# Side-chain swaps in a nanobody against a DUF1273 protein

The target is a bacterial DUF1273 domain-containing protein.

Target sequence: MSVCTFFGHRDCPSSIKPNLKQALIHLIDAQSVDTFYVGNHGAFDAMVRSTLAELMQDYPHIRCAVVLAYLPTKKLAYPFPSLLPDGIEAAPKRFAISYRNKWMLKQSHFVVTYITHDWGGAAQFASLAKKQKKTVLNLTK

Starting nanobody: QVQLQESGGGLVQAGGSLRLSCAASGSDLSFVSYGWYRQAPGKQREFVAISLPDYAGVAGSVKGRFTISRDNAKNTVYLQMNSLEPEDTAVYYCNVVANRQAYWGQGTQVTVSA

Predicted structure:
């Protein structure tokens, strides 16, 4: 049983969705990935959430969660549950996103990314995933 | 049903090259994903490379040394392995993911001597 998480730049084009879907199907069927943690910011995270919602129809055994950095002030309408990482309430608010990302990475065996440049939080966590010897699939080609 | 045949394994000295092939039999497989995996003695099977219709990637431990490619006309996926090291010694398996199933080959032995 394996866990997959995601880091991607905020300007991810919609054209990568077919590759994203095929990569996730491969991870489910060939690698027995059954748990997916995705964030709630930017175009890549939105595409992942949409793609996972589609896959849950074909793979009812997979578990998906939106991982939040902050308690929501409004009702959320995601297609699957959300959660806050253990201990995030003790982190300073300005570091909550980094804490959330570290938690997601700690849980994961596989990381699917959309990284086109080496700056920014997503690129930093994709680099950290490689240093931790996670399996990283970067969909930029 | 998809049946897979790996070939191209063998014994090679460190620094050498091998090209593995995996021929898939069955229906039109233009839109499937292929994978290469390896298993060394006493270790778990590990990811090596993936080929999607419009994307190819390799594991970080083999980046710059291994390349995956496919020939849809022949339903065949290849793994080009350059700059081989003794730690690359393993049984190499190919797979196809199609119709919500993974199909696996029987594997081909690659042995890299110092």
């Amino acid at each position: 049983m394996s866990v997959c998480t995601f880091f991607g730049h905020r300007d991810c084009p919609s054209s990568i969705k077919p590759n994203l879907k095929q990569a996730l199907i491969h991870l489910i069927d060939a690698q027995s990935v059954d748990t997916f943690y995705v964030g709630n910011h930017g175009a890549f995270d939105a595409m992942v959430r949409s793609t996972l919602a589609e896959l849950m129809q074909d793979y009812p055994h997979i578990r998906c969660a939106v991982v939040l950095a902050y308690l929501p002030t409004k009702k959320l309408a995601y297609p699957f549950p959300s959660l806050l990482p253990d201990g995030i309430e003790a982190a300073p608010k300005r570091f909550a996103i980094s804490y959330r990302n570290k938690w997601m990475l700690k849980q994961s065996h596989f990381v699917v990314t959309y990284i086109t440049h080496d700056w920014g939080g997503a690129a930093q966590f994709a680099s950290l995933a490689k240093k931790q010897k996670k399996t990283v699939l970067n969909l930029t080609k | 049903q998809v049946q897979l045949q790996e070939s191209g394994g063998g014994l090679v000295q460190a620094g050498g090259s091998l090209r593995l092939s995996c021929a898939a039999s069955g229906s039109d497989l233009s839109f499937v994903s292929y994978g290469w995996y390896r298993q060394a003695p006493g270790k778990q099977r590990e990811f090596v490379a993936i080929s999607l219709p419009d994307y190819a990637g390799v594991a970080g431990s083999v980046k710059g040394r291994f390349t995956i490619s496919r020939d849809n006309a022949k339903n065949t996926v290849y793994l080009q392995m350059n700059s081989l090291e003794p730690e690359d010694t393993a049984v190499y398996y190919c797979n196809v993911v199609a119709n919500r199933q993974a199909y696996w080959g029987q594997g081909t032995q690659v042995t890299v001597s110092a």

All structures and changes in binding described here come from computation, not from experiment.

## R100Y

In the nanobody's CDR3, R100 rests against target D58 and Y59 and forms a salt bridge with D58. Tyrosine here is predicted to diminish binding sharply, so the starting design remains the parent sequence. The variant cannot be placed reliably on the target, but losing the positive charge beside D58 is a plausible cause.

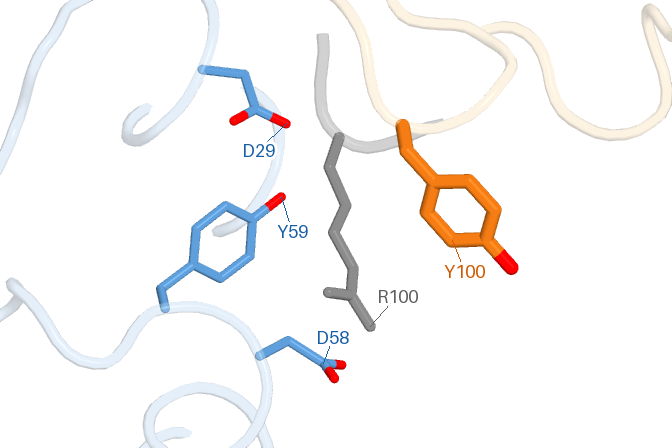
R100Y overlaid on the parent's pose, with the old side chain gray, the new one orange, and target D29, D58 and Y59 blue. Dashes in these pictures mark polar contacts in a single prediction; the description keeps to bonds found in a majority of the models.

## I50L

I50, in CDR2, touches target H26. With leucine, the prediction is about level, and the parent sequence stays. L50 meets the same histidine, as might be expected of a similarly sized hydrophobic residue.

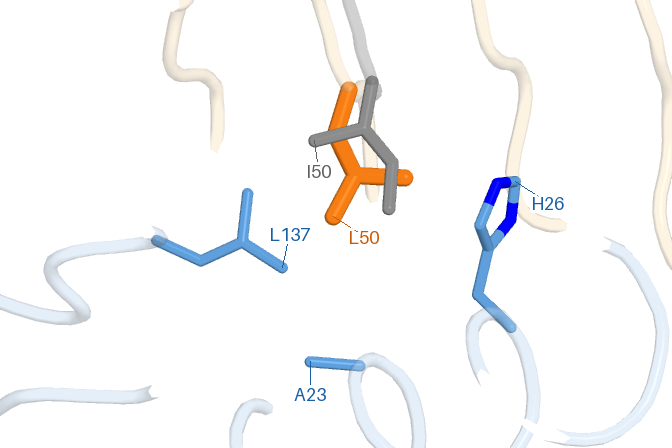
I50L beside target A23, H26 and L137.

## P53I

The CDR2 proline lies against target Q22. This swap is expected to help, and it joins the parent sequence. The backbones of binder I53 and V32 now hydrogen-bond to Q22, and binder A102 reaches target D29. Proline lacks a backbone NH and restricts loop shape, so its removal may matter more than the side chain replacing it.

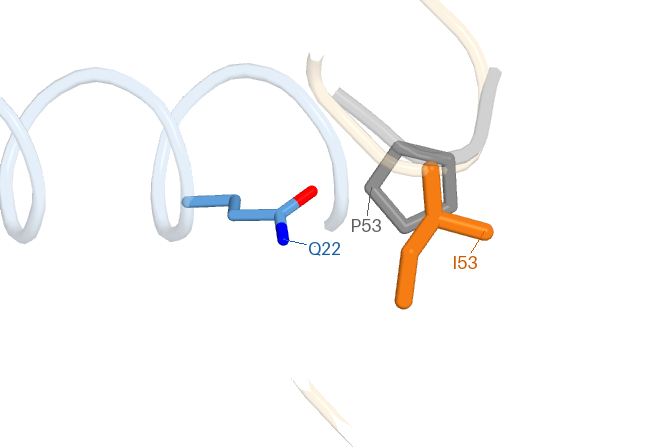
P53I next to target Q22.

## F31I, L52F, Y55F and R100P

F31 in CDR1 grazes target Q22. In CDR2, L52 contacts target Q22 and A23, while Y55 touches N138 and L139 and hydrogen-bonds to the N138 backbone. R100 pairs with target D58.

The variant is far less likely to bind, by the model, and is dropped. No dependable pose emerges. Crowding at position 52 or the loss of arginine could be responsible, but the effects cannot be separated.

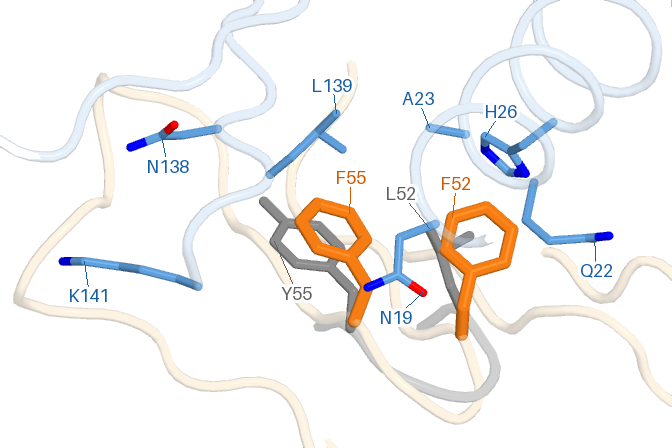
Y55F and L52F among target N19, Q22, A23, N138 and L139.

## F31M, V32N and Y55L

F31 sits at the edge of target Q22, which the V32 backbone hydrogen-bonds to, and Y55 lies along target N138 and L139. The variant comes out ahead in the prediction, and all three swaps carry forward.

L55 gives up the N138 bond and nestles among target N19, L139 and K141, suggesting that an aliphatic side chain suits this spot. M31 takes over the backbone bond to Q22, and the binder's I53 backbone gains one to N19. Binder I50 replaces F47 against target L137, while links to target Q31 and D29 are lost. No single swap can take the credit.

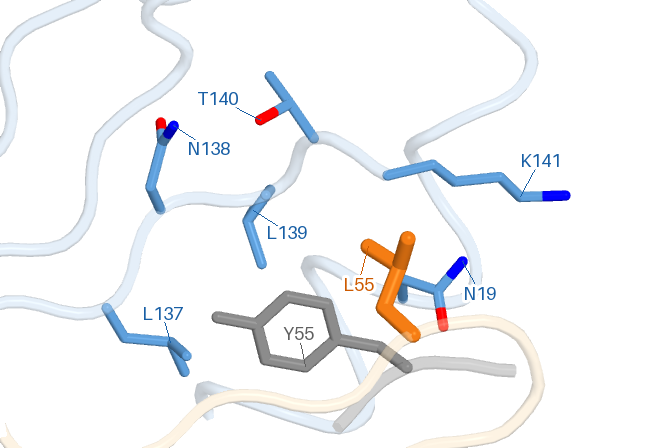
Y55L with target N19, N138, L139 and K141.

## Y34N, L52Q and R100D

Y34 in CDR1 only brushes target H26, L52 covers target N19, Q22 and A23, and R100 leans on target D58 and Y59. These swaps are expected to hurt badly and are discarded. Without a trustworthy pose, chemistry offers two guesses: aspartate may repel D58, and glutamine puts a polar group where leucine fitted against the helix.

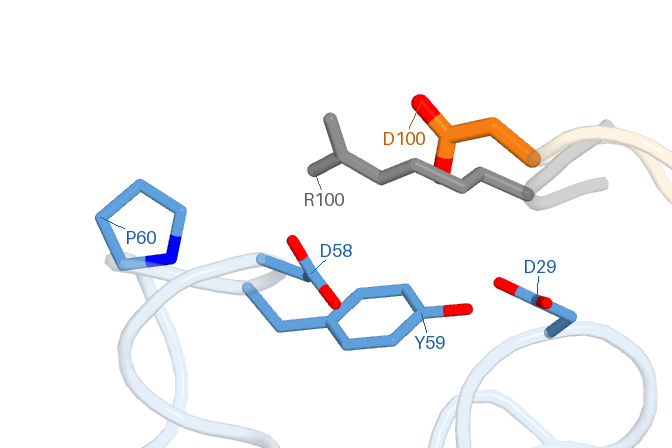
R100D superimposed on the parent's pose near target D58, Y59 and P60.

## D54T

D54 in CDR2 hydrogen-bonds through its backbone to target N19. Threonine comes out behind in the prediction, leaving the parent sequence unchanged. T54 bonds to N19 through its side chain, but the backbone bonds from binder positions 53 and 54 to N19 disappear. In this loop, that seems a poor trade.

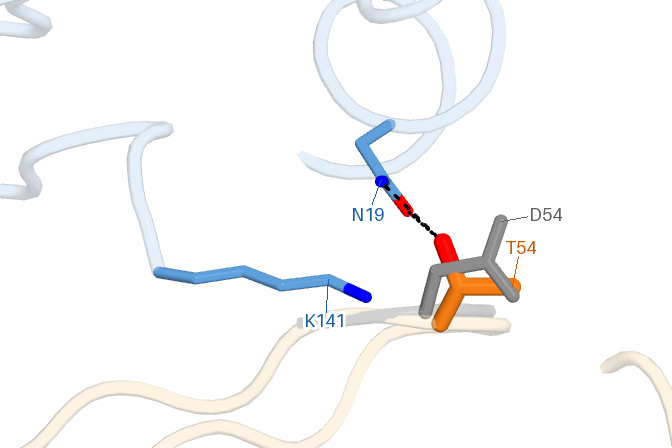
D54T near target N19 and K141.

## Y34W, I50L and L52Y

Y34 skims target H26, I50 touches target H26 and L137, and L52 sits against target N19, Q22 and A23. The combination is predicted to diminish binding greatly and is set aside. Its placement is uncertain. Since I50L was neutral in an earlier parent, suspicion falls on the two larger aromatic residues, which may not fit.

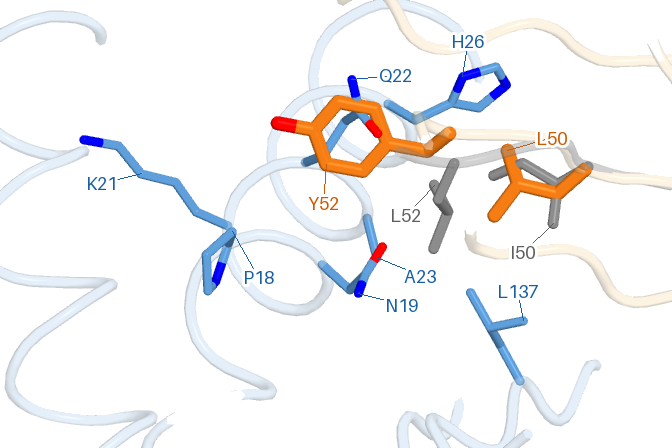
L52Y and I50L laid onto the parent's pose by target N19, Q22, A23, H26 and L137.

## V97R

V97 in CDR3 contacts target H26 and D29. By the model, arginine makes the nanobody much less likely to bind, so valine stays. No convincing complex forms. Although D29 offers an opposite charge, there is probably too little room for such a long side chain.

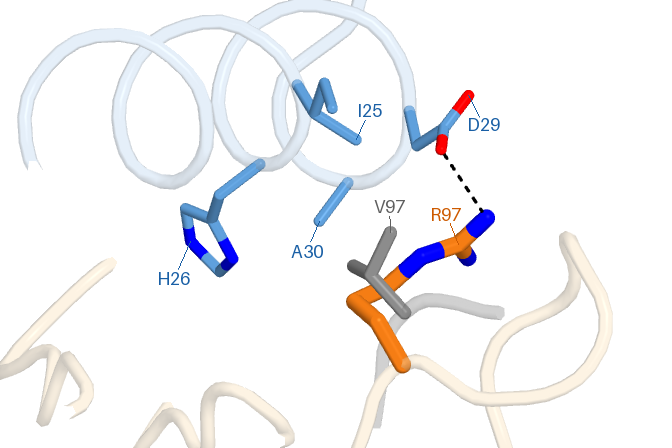
V97R facing target I25, H26, D29 and A30.

## M31Y, L55M and A102T

The M31 backbone bonds to target Q22, L55 meets target N19, L139 and K141, and A102 in CDR3 touches target A30. This variant falls far behind in the prediction and is not kept. It yields no reliable pose, so contacts cannot explain the drop.

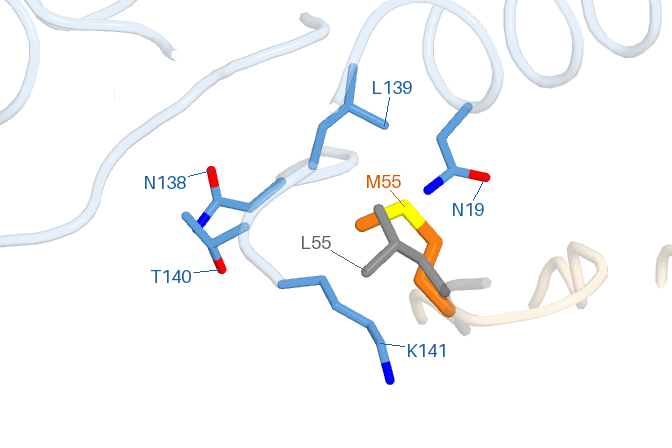
L55M beside target N19, L139 and K141.

## I50R, V97L and R100G

I50 and V97 both press on target H26, while R100 reaches target D58 and Y59. Together, the swaps are expected to hurt severely, and the parent sequence stands. The binding geometry is unresolved. Glycine removes the side chain that reached D58, and the other swaps may crowd H26.

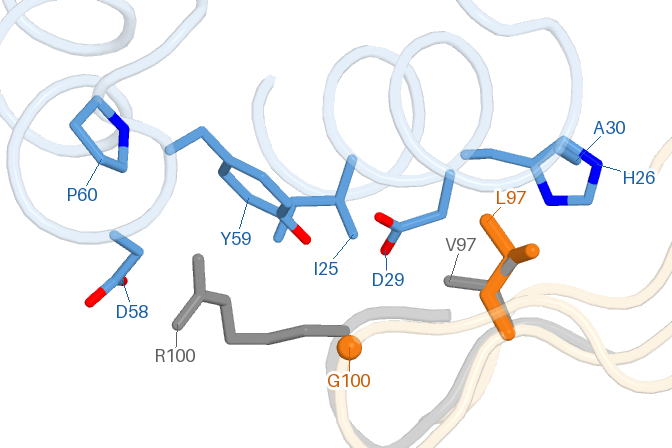
V97L and R100G overlaid on the parent's pose, with target H26, D29, D58 and Y59.

## S33Q, G57F and V97Y

S33 in CDR1 touches target Q22 and hydrogen-bonds to H26. G57 in CDR2 scarcely reaches target L137, and V97 lies against target H26 and D29. The variant is much less likely to bind, by the model, and is abandoned. It has no well-defined pose, but every swap adds bulk, and overfilling the space around H26 is a reasonable guess.

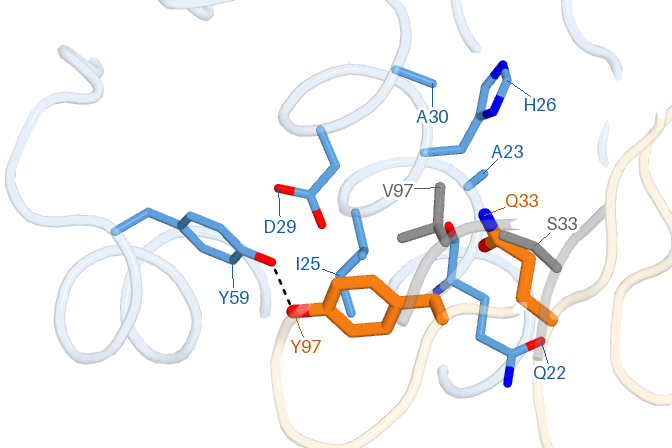
V97Y and S33Q around target Q22, I25, H26 and D29.

## I53E, D54T, L55I and G57I

These swaps all lie in CDR2. I53 touches target P18 and Q22, and both its backbone and that of D54 bond to target N19. L55 contacts target N19, L139 and K141, while G57 hardly meets L137. The set is predicted to boost binding and becomes the parent sequence.

I57 now rests on L137, and I55 keeps the leucine's partners. E53 preserves the backbone bonds to N19 and Q22. T54 bonds to N19 through both side chain and backbone, and adds a backbone bond to K141. In CDR1, N32 engages Q22 as M31 and S33 lose contacts.

D54T was unfavorable alone, so its new neighbors may let it add a bond without sacrificing others, or may simply outweigh its cost.

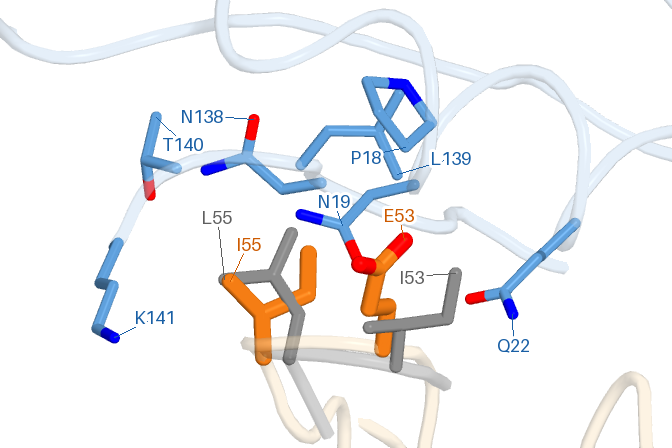
L55I and I53E with target P18, N19, Q22, L139 and K141.

## L52I, I57H and Q101N

L52 contacts target N19, Q22 and A23, I57 covers target L137, and Q101 in CDR3 grazes target D29. The variant comes out far behind in the prediction and is dropped.

I52 keeps the same partners, and H57 even adds a hydrogen bond to the target's V136 backbone. However, binder N32, E53 and N95 lose hydrogen bonds to target Q22, N19 and H26, respectively. Isoleucine's branch near the backbone might shift the fit against the helix, though no swap is isolated here.

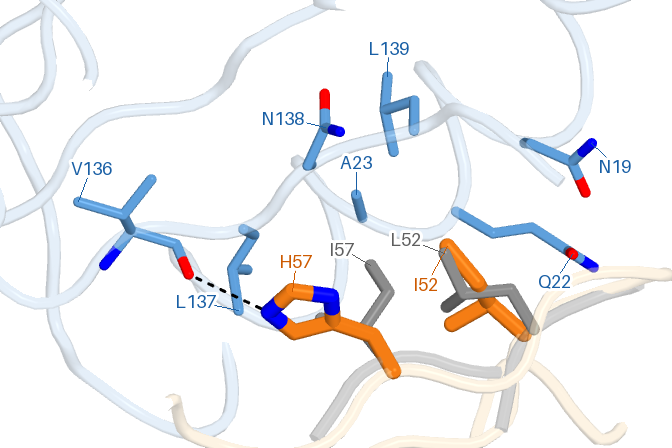
L52I and I57H near target N19, Q22, A23, V136 and L137.

## N32K, T54A and N95L

Each original residue makes hydrogen bonds: N32 to target Q22, T54 to target N19 and K141, and CDR3's N95 to target H26. Replacing them is expected to hurt greatly, so they stay.

K32 finds no lasting contact, A54 only brushes N19, and the binder's E53 backbone also lets go of N19. L95 touches target H26 and A30, but this nonpolar contact apparently cannot make up for the lost bonds.

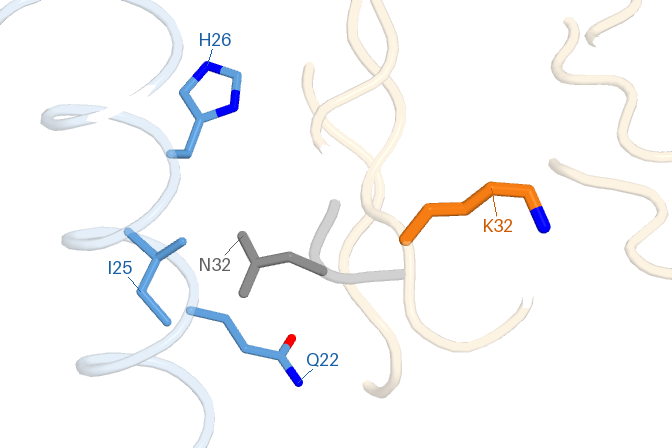
N32K beside target Q22, I25 and H26.

## I50A, T54S and Q101Y

I50 leans on target H26, T54 bonds to target N19 and K141, and Q101 lies at the fringe of target D29. The swaps are predicted to diminish binding steeply and are not adopted.

A50 no longer holds a contact, S54 keeps N19 but loses K141, and Y101 remains peripheral. Binder N32 loosens its hold on target Q22, and framework Y37 loses its bond to target Q31. The smaller side chains may leave the interface poorly supported.

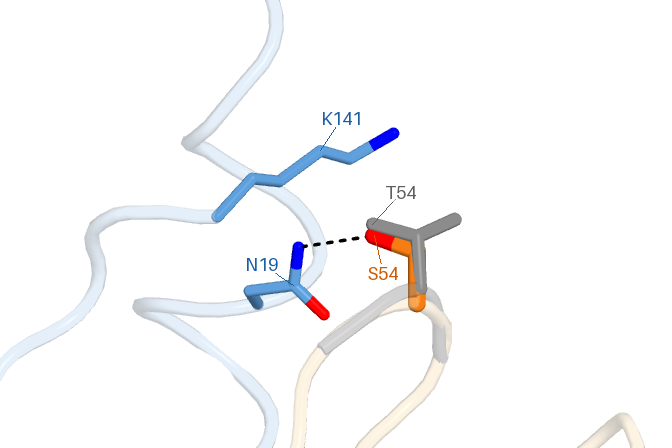
T54S with target N19 and K141.

## The resulting nanobody

The best design carries F31M, V32N, P53E, D54T, Y55I and G57I. It comes out far ahead of the start in the prediction, with a confidently modelled interface.

Final sequence: QVQLQESGGGLVQAGGSLRLSCAASGSDLSMNSYGWYRQAPGKQREFVAISLETIAIVAGSVKGRFTISRDNAKNTVYLQMNSLEPEDTAVYYCNVVANRQAYWGQGTQVTVSA

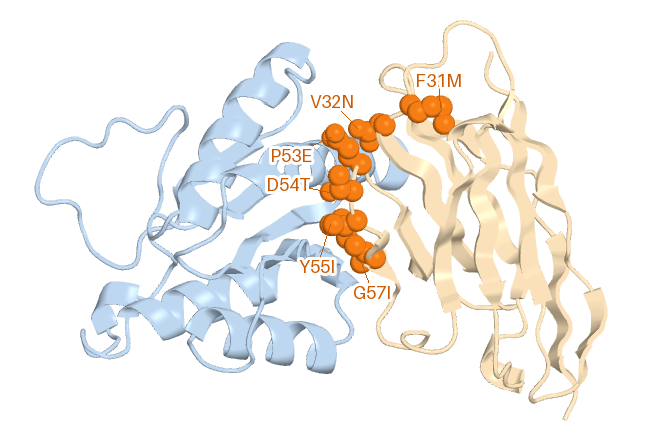
The final complex, with the target pale blue, the nanobody pale orange and side chains that differ from the start as orange spheres.

## What this target wants from a binder

The predictions favor a close fit along the target helix from N19 to A30. Binder L52 covers target N19, Q22 and A23, while I50 and V97 meet target H26. Aliphatic side chains of these sizes suit the helix, with leucine also tolerated at 50. Polar binder residues supply hydrogen bonds: N32 to Q22, and Y37 and N95 to H26.

In CDR2, the favored designs replace proline at 53 and keep backbone bonds to target N19 and Q22. They place branched hydrophobic residues at 55 and 57, against target L139 and L137, although these swaps, like T54, come out ahead only in combinations. R100 provides a positive charge for target D58, and the framework aromatics F47 and W104 rest on target L137 and A30.

The predictions disfavor replacing R100, enlarging V97 and introducing T54 alone. They also go against combinations that alter L52, shrink or charge I50, or remove the hydrogen-bonding side chains at 32, 54 and 95.